The target is a DUF2087 domain-containing protein from Arthrobacter terrae.

Target sequence: MLTGIPRNAADRDEVLAHLVIRLFGTEDVLSEPEVNRLLSTVTADVPTLRRALVDFAFLRRDRDGSLYWRTA

Starting nanobody, numbered sequentially: EVQLVESGGGLVQPGGSLRLSCAASGSTSSINLKAWYRQAPGKGRELVAGIIRSGFTRYADSVKGRFTISRDNAKNTLYLQMNSLRPEDTAVYYCAFDDPRVPGSGGIGYWGQGTLVTVSS

Backbone model:
């Protein structure tokens, strides 16, 4: 269970990259509830992890979160 | 630079069918997500269907089983086949292609002008 996102950029990116590969397939196009369900397996703070994955370009989404997909 | 032009909208009776097309210009081979959105009068824009480069698709619950998104990569064209149309499907339909230069939280960057679909009882 992840308790926090590393503050160091290299460590942060390494953690987020491993999580995105472990939790999301390159063939996934998901709703926000489906993303939340997957993230809940690794963190108690789903909104923070979800925001980080998008902010640091591991996931992409539409504006209202109706659709998530992996960055190429 | 990508430009998108929708066509195929019109007036149709409930239960009818329409096929929307989205002709894209410019290089779109690097674009992963391509999608259709719609906006009914007085409402926000909502997802209808999306397709990613690998061919996997996702549909809004309200259109599952009735609408099919597809593409023709050789023609640089995205399609939406709409069957069993209902009055609540009345909306302007927009083609949208993900612009990877837009930050992920900023939403989809390429949009067409929209094509009006009216389903009248």
């Amino acid at each position: 269970m992840l308790t926090g996102i590393p503050r160091n950029a290299a460590d942060r990116d390494e953690v987020l990259a491993h999580l995105v590969i472990r939790l999301f397939g390159t063939e996934d196009v998901l709703s926000e509830p489906e993303v939340n369900r997957l993230l809940s397996t690794v963190t108690a703070d789903v909104p923070t992890l979800r925001r980080a994955l998008v902010d640091f370009a591991f996931l992409r989404r539409d504006r209202d979160g109706s659709l998530y997909w992996r960055t190429a | 630079e990508v430009q998108l032009v929708e066509s195929g909208g019109g007036l149709v009776q409930p239960g009818g069918s329409l096929r929307l097309s989205c002709a894209a210009s410019g290089s779109t081979s690097s674009i992963n997500l391509k999608a259709w959105y719609r906006q009914a009068p007085g409402k926000g824009r909502e997802l209808v269907a999306g397709i990613i480069r690998s061919g996997f698709t996702r549909y809004a619950d309200s259109v599952k089983g009735r609408f099919t998104i597809s593409r023709d990569n050789a023609k640089n064209t995205l399609y939406l086949q709409m069957n069993s149309l209902r009055p609540e499907d009345t909306a302007v339909y927009y083609c949208a292609f993900d612009d990877p230069r837009v930050p992920g939280s900023g939403g989809i960057g390429y949009w067409g002008q929209g094509t009006l679909v009216t389903v009248s009882s």

All structures and binding outcomes here are computational predictions, and none comes from an assay.

## Trial 1: F56M and D98F

Together, F56M and D98F are predicted to bind far worse than the reference, the best design so far and here the starting nanobody. In the reference, Phe56 in CDR2 packs against target Glu27, while Asp98 in CDR3 forms a salt bridge with target Arg60 and a hydrogen bond with target Trp69. The variant has no reliable pose. Phenylalanine can make neither polar bond, a plausible cause that cannot be separated from F56M.

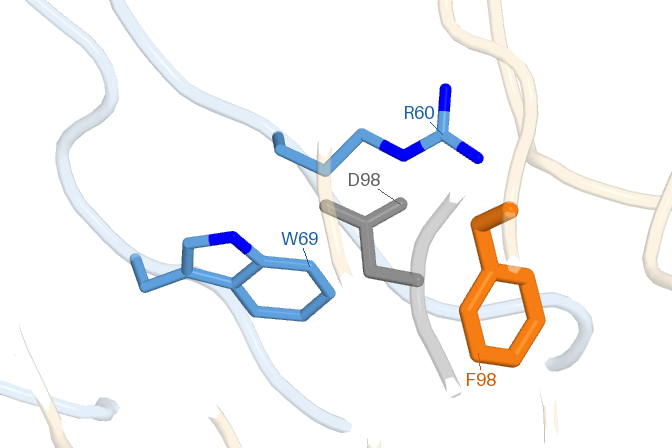
D98F beside target Arg60 and Trp69, with the old side chain gray, the new one orange and target residues blue. These views use one predicted model apiece and draw its polar contacts as dashes; a bond that most other predictions lack is treated as absent in the text.

## Trial 2: I108L

I108L is predicted to benefit binding and enters the reference. In CDR3, Ile108 touches target Asp62 and Trp69, whereas leucine keeps only Trp69. Binder Gly107 gains a backbone hydrogen bond with target Arg61, and binder Asn32 leaves Trp69. Moving the side-chain branch may let the loop settle more favorably.

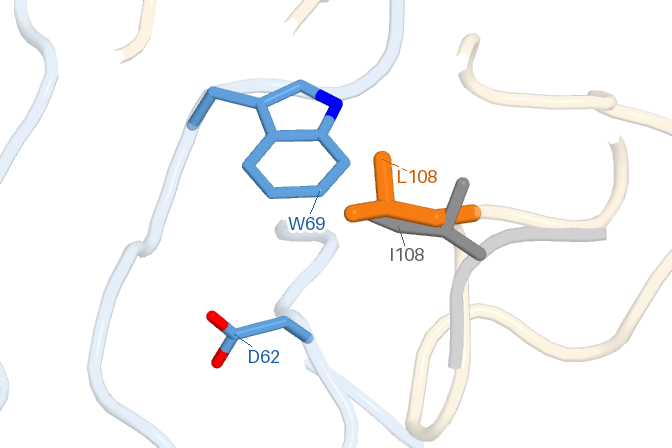
I108L with target Asp62 and Trp69.

## Trial 3: R58K and G104Y

Introducing R58K and G104Y greatly lowers predicted affinity. Lysine at CDR2 position 58 keeps the salt bridge with target Glu34, but loses arginine's packing on target Leu30 and its hydrogen bond to the target Val29 backbone. In CDR3, Tyr104 touches target Val54 but lacks glycine's backbone bond with target Arg61. Either substitution could be responsible.

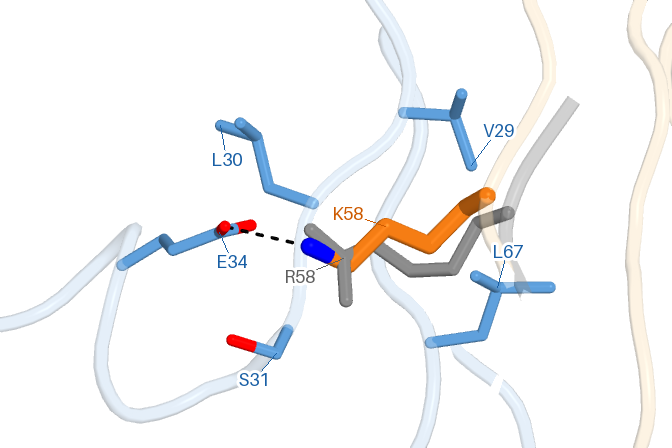
R58K with target Val29, Leu30, Ser31, Glu34 and Leu67.

## Trial 4: L33F and R58H

The variant with L33F and R58H shows a large drop in predicted binding and cannot be placed with confidence. Leu33 in CDR1 rests on target Leu67 and Trp69, where phenylalanine may be too bulky. Histidine is shorter than the binder's Arg58 and mostly neutral, so it probably cannot sustain the salt bridge with target Glu34.

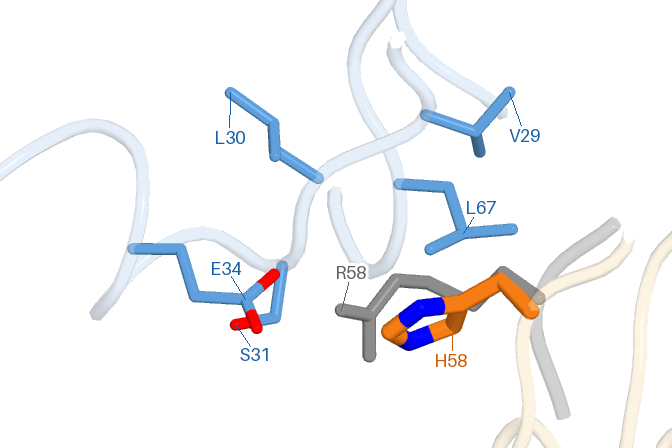
R58H with target Val29, Leu30, Ser31, Glu34 and Leu67.

## Trial 5: L33F and S105D

Paired with S105D, L33F is predicted to hurt binding severely, with no dependable pose. Ser105 in CDR3 bonds to target Arg61 through its backbone, which aspartate could also do in principle. Crowding by binder Phe33 at target Leu67 and Trp69 would account for both this trial and the previous one, but L33F is never tested alone.

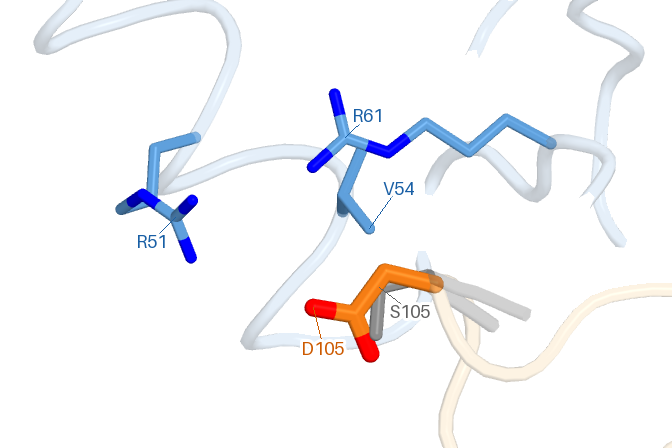
S105D with target Arg51, Val54 and Arg61.

## Trial 6: N32G and S105E

Relative to the reference, N32G with S105E is expected to bind much worse. Asn32 in CDR1 packs on target Ala72, whereas glycine only grazes target Trp69. Binder Glu105 loses the backbone bond to target Arg61 and forms no salt bridge in its place. Hydrogen bonds from binder Asp98 to Trp69 and binder Gly104 to Arg61 also disappear, suggesting that CDR3 is unsettled.

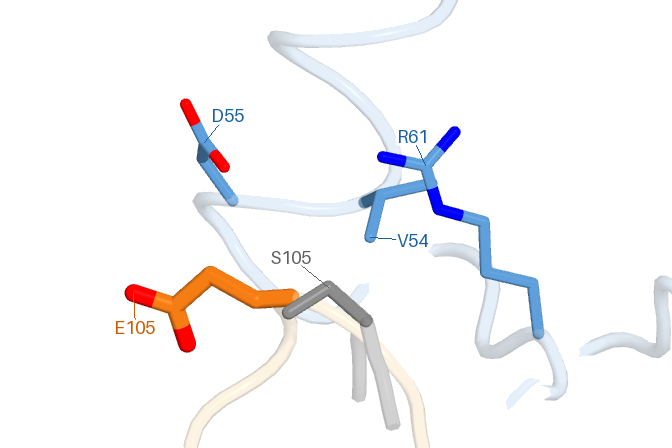
S105E with target Val54, Asp55 and Arg61.

## Trial 7: F56G and G104N

Consider F56G with G104N, which improves predicted binding and gives a new reference. Binder Gly56 gives up the packing on target Glu27, but nearby Ser54 gains a hydrogen bond to the target Thr26 backbone, and Ile52 reaches target Trp69. Binder Asn104 keeps the backbone bond with target Arg61, packs on target Val54, Ala57 and Arg60, and hydrogen-bonds to Arg60 and the Val54 backbone. Filling space that glycine leaves empty probably helps, though either substitution may contribute.

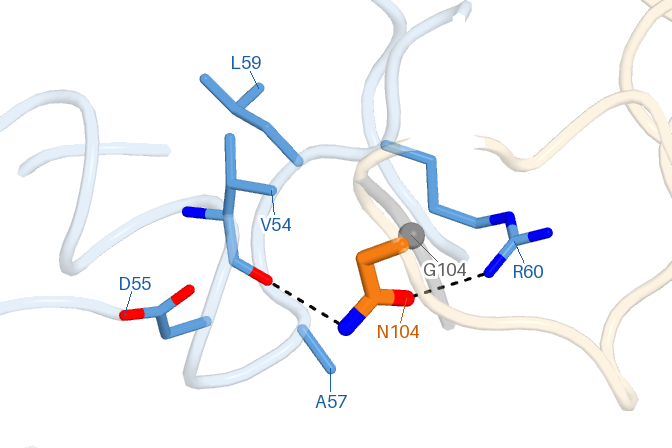
G104N with target Val54, Asp55, Ala57, Leu59 and Arg60.

## Trial 8: I52F

For predicted binding, I52F is strongly detrimental. Ile52 in CDR2 packs against target Glu27, Val29 and Trp69, but phenylalanine retains only Glu27. Binder Leu108 also loses a contact with target Asp62. The rigid ring appears to fit this largely hydrophobic patch less well than a compact, branched side chain.

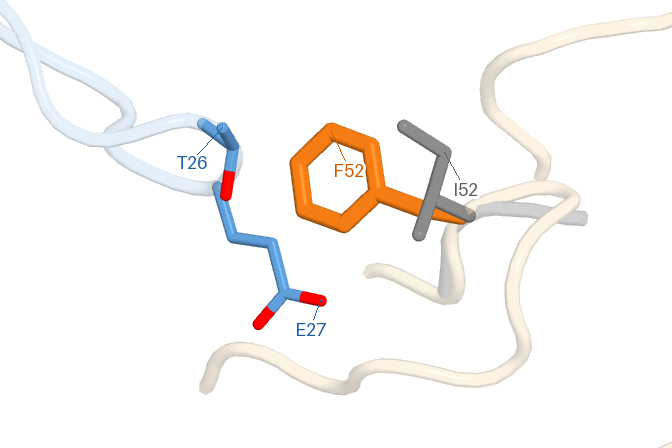
I52F with target Thr26 and Glu27, the old binder superimposed on the new pose.

## Trial 9: A35D and R58K

Introducing A35D and R58K sharply lowers predicted affinity and leaves the pose uncertain. Ala35 in CDR1 lies at the edge of target Leu67, so aspartate would put a charge beside a hydrophobic side chain. Binder Arg58 now packs on target Val29, Leu30, Ser31 and Leu67 while pairing with Glu34. Lysine may cover this surface less fully, though its effect is again not isolated.

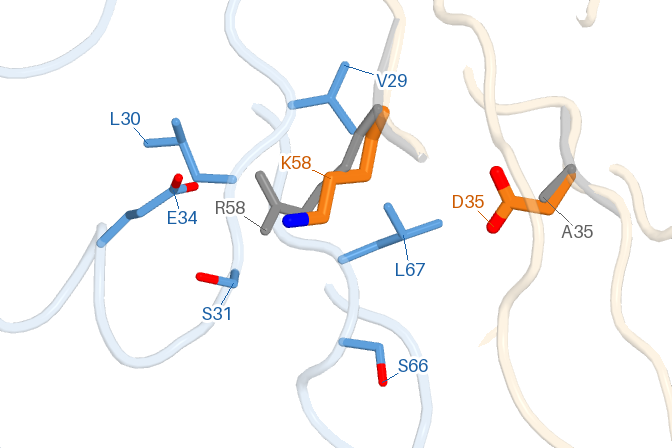
R58K and A35D with target Val29, Leu30, Ser31, Glu34, Ser66 and Leu67, the variant superimposed on the earlier design's pose.

## Trial 10: R58W

R58W alone greatly reduces predicted binding, and no credible pose emerges. Tryptophan offers packing surface but cannot replace the salt bridge between binder Arg58 and target Glu34. Together with the lysine variants, this suggests that the site needs both arginine's charge and its shape.

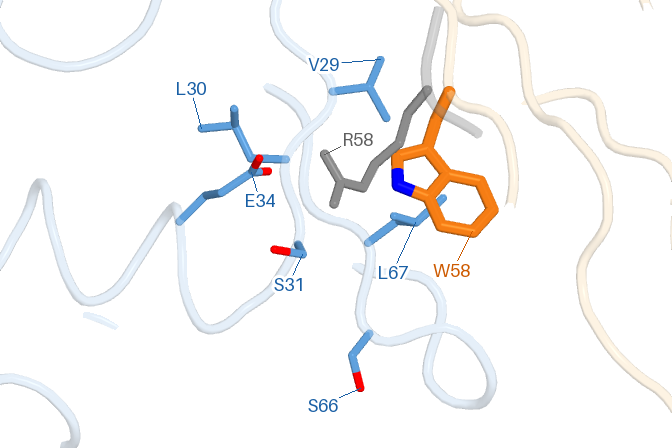
R58W with target Val29, Leu30, Ser31, Glu34, Ser66 and Leu67.

## Trial 11: L33I and D98W

The next pair, L33I and D98W, is predicted to hurt binding badly and yields no trustworthy pose. Binder Leu33 contacts target Val29, Leu67 and Trp69, and isoleucine's different branching could disturb that fit. Tryptophan at binder position 98 removes the charge that pairs with target Arg60, which is the larger chemical change and perhaps the likelier cause.

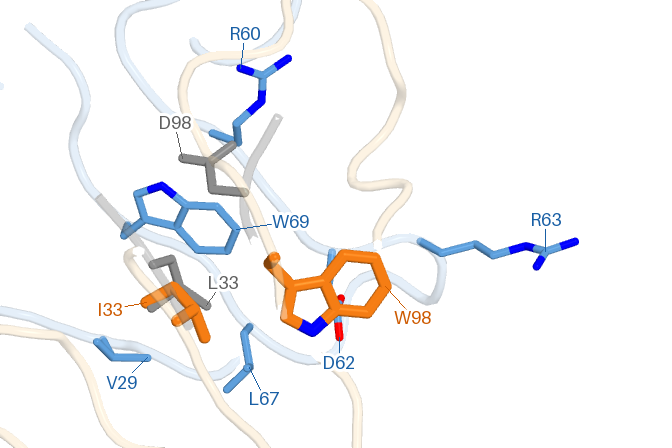
D98W and L33I with target Val29, Arg60, Asp62, Arg63, Leu67 and Trp69.

## Trial 12: I52K

Relative to the reference, I52K is expected to bind worse. Lysine keeps isoleucine's packing on target Val29 and Trp69 and adds a hydrogen bond to the target Arg70 backbone, but loses target Glu27. Binder Gly106 and Gly107 lose backbone bonds with target Arg61 and Arg60, respectively. The flexible chain seems better tolerated than phenylalanine, yet its new bond apparently does not offset these losses.

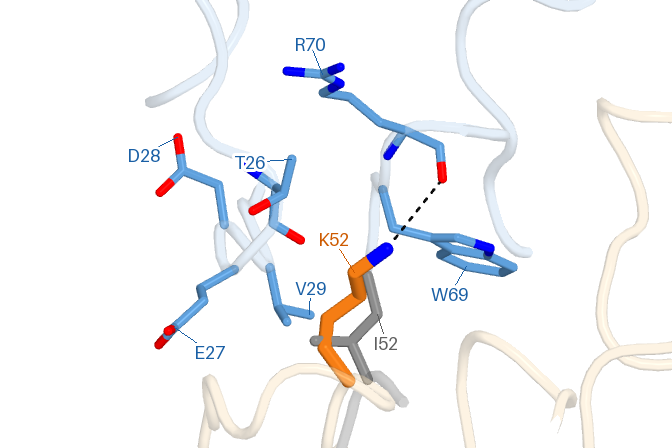
I52K with target Thr26, Glu27, Asp28, Val29, Trp69 and Arg70.

## Trial 13: R58Q and D98Y

Consider R58Q with D98Y, which makes predicted binding far worse and gives no well-defined pose. Both binder positions become neutral, removing the charges that pair with target Glu34 and Arg60. Glutamine and tyrosine can form hydrogen bonds, but that ability seems insufficient when both salt bridges go.

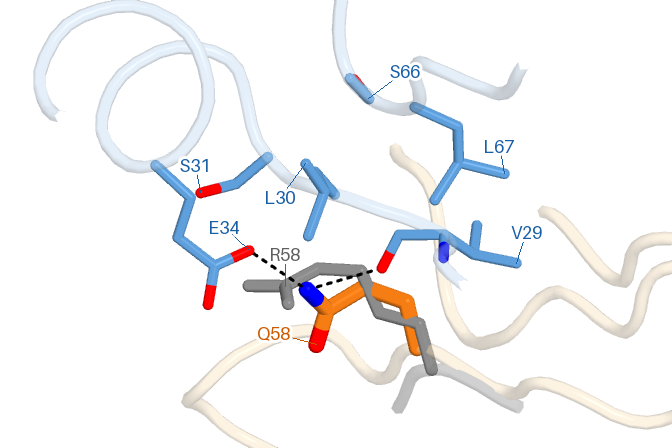
R58Q with target Val29, Leu30, Ser31, Glu34, Ser66 and Leu67.

## Trial 14: G107E

For predicted binding, G107E is beneficial, and it is carried forward. Gly107 in CDR3 bonds through its backbone to target Arg60 and Arg61. Glutamate trades these bonds for a salt bridge with target Arg63, and binder Gly106 gains a backbone bond with the same residue. Charge pairing appears to outweigh the losses, which include the hydrogen bond from binder Asp98 to target Trp69.

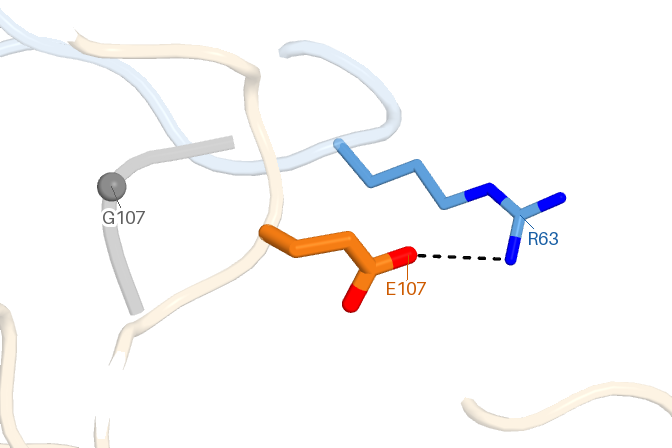
G107E with target Arg63, the old binder superimposed on the new pose.

## Trial 15: S54F

Introducing S54F lowers predicted affinity. Ser54 in CDR2 hydrogen-bonds to the target Thr26 backbone, and phenylalanine replaces this with packing on target Thr26 and Glu27. Although CDR3 gains contacts elsewhere, this polar target loop seems better served by a small hydrogen-bonding residue.

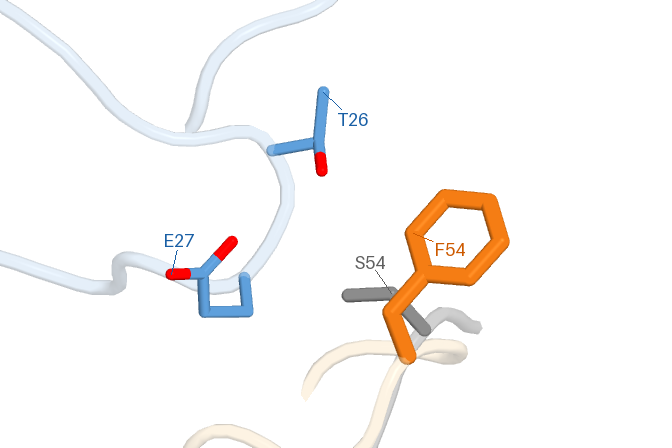
S54F with target Thr26 and Glu27.

## Trial 16: G106H

G106H does essentially nothing to predicted binding and is not retained. Histidine keeps this CDR3 position's backbone bond with target Arg63 and adds packing against it. Binder Asn104 gains contact with target Asp55 but loses packing on target Val54 and Arg60 and a bond to the target Arg61 backbone. The gains and losses may cancel.

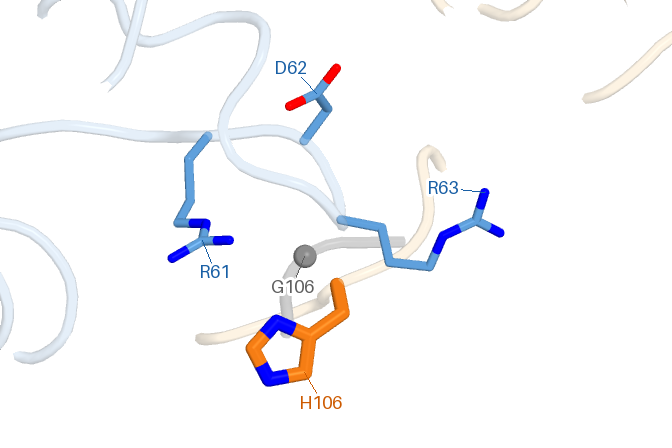
G106H with target Arg61, Asp62 and Arg63.

## Trial 17: T57V and N104W

Together, T57V and N104W are predicted to help binding, and both are retained. CDR2 position 57 only brushes target Val29, before and after. Like asparagine, binder Trp104 packs on target Val54, Arg60 and Arg61 and bonds to the Arg61 backbone, perhaps covering more surface. Binder Arg58 regains its bond to the Val29 backbone and binder Pro100 gains one to Arg60, while binder Gly106 loses its bond with target Arg63. Neither substitution can be credited alone.

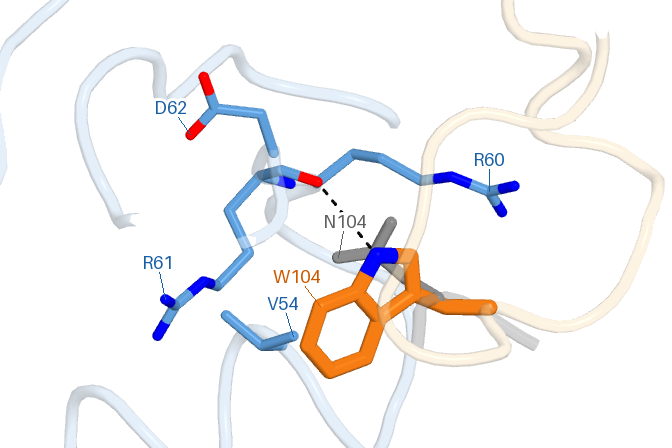
N104W with target Val54, Arg60, Arg61 and Asp62.

## Final design

The best design carries F56G, T57V, G104W (by way of asparagine), G107E and I108L. It is predicted to bind far better than the starting nanobody, with a confidently modelled interface.

Final sequence: EVQLVESGGGLVQPGGSLRLSCAASGSTSSINLKAWYRQAPGKGRELVAGIIRSGGVRYADSVKGRFTISRDNAKNTLYLQMNSLRPEDTAVYYCAFDDPRVPWSGELGYWGQGTLVTVSS

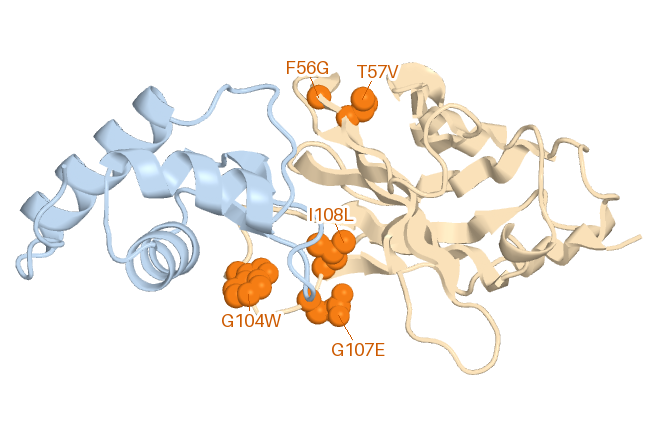
The final complex, with the target pale blue, the binder pale orange and side chains that differ from the start as orange spheres.

## What the predictions favor

The predictions favor complementary charges around a hydrophobic center. Binder Arg58 pairs with target Glu34 while lying along Val29 to Ser31 and Leu67, binder Asp98 pairs with target Arg60, and binder Glu107 pairs with target Arg63. Every variant replacing Arg58 or Asp98 fares far worse, although only R58W is tested alone.

Aliphatic side chains suit the center: binder Leu33, Leu47 and Ile52 together cover target Val29, Leu67 and Trp69. Nearby, binder Tyr37 and Leu108 meet target Asp62, with leucine preferred to isoleucine at 108. CDR3 also holds target Arg60 through backbone hydrogen bonds. At the edges, the predictions favor serine at binder position 54 and accommodate asparagine or tryptophan at 104, against target Val54, Arg60 and Arg61.

They disfavor phenylalanine at binder positions 52 and 54 and lysine at 52. Paired trials also suggest caution about replacing Leu33 or placing acidic residues at 35 or 105. Added contacts seem to help only when they are not paid for by a poorer fit elsewhere.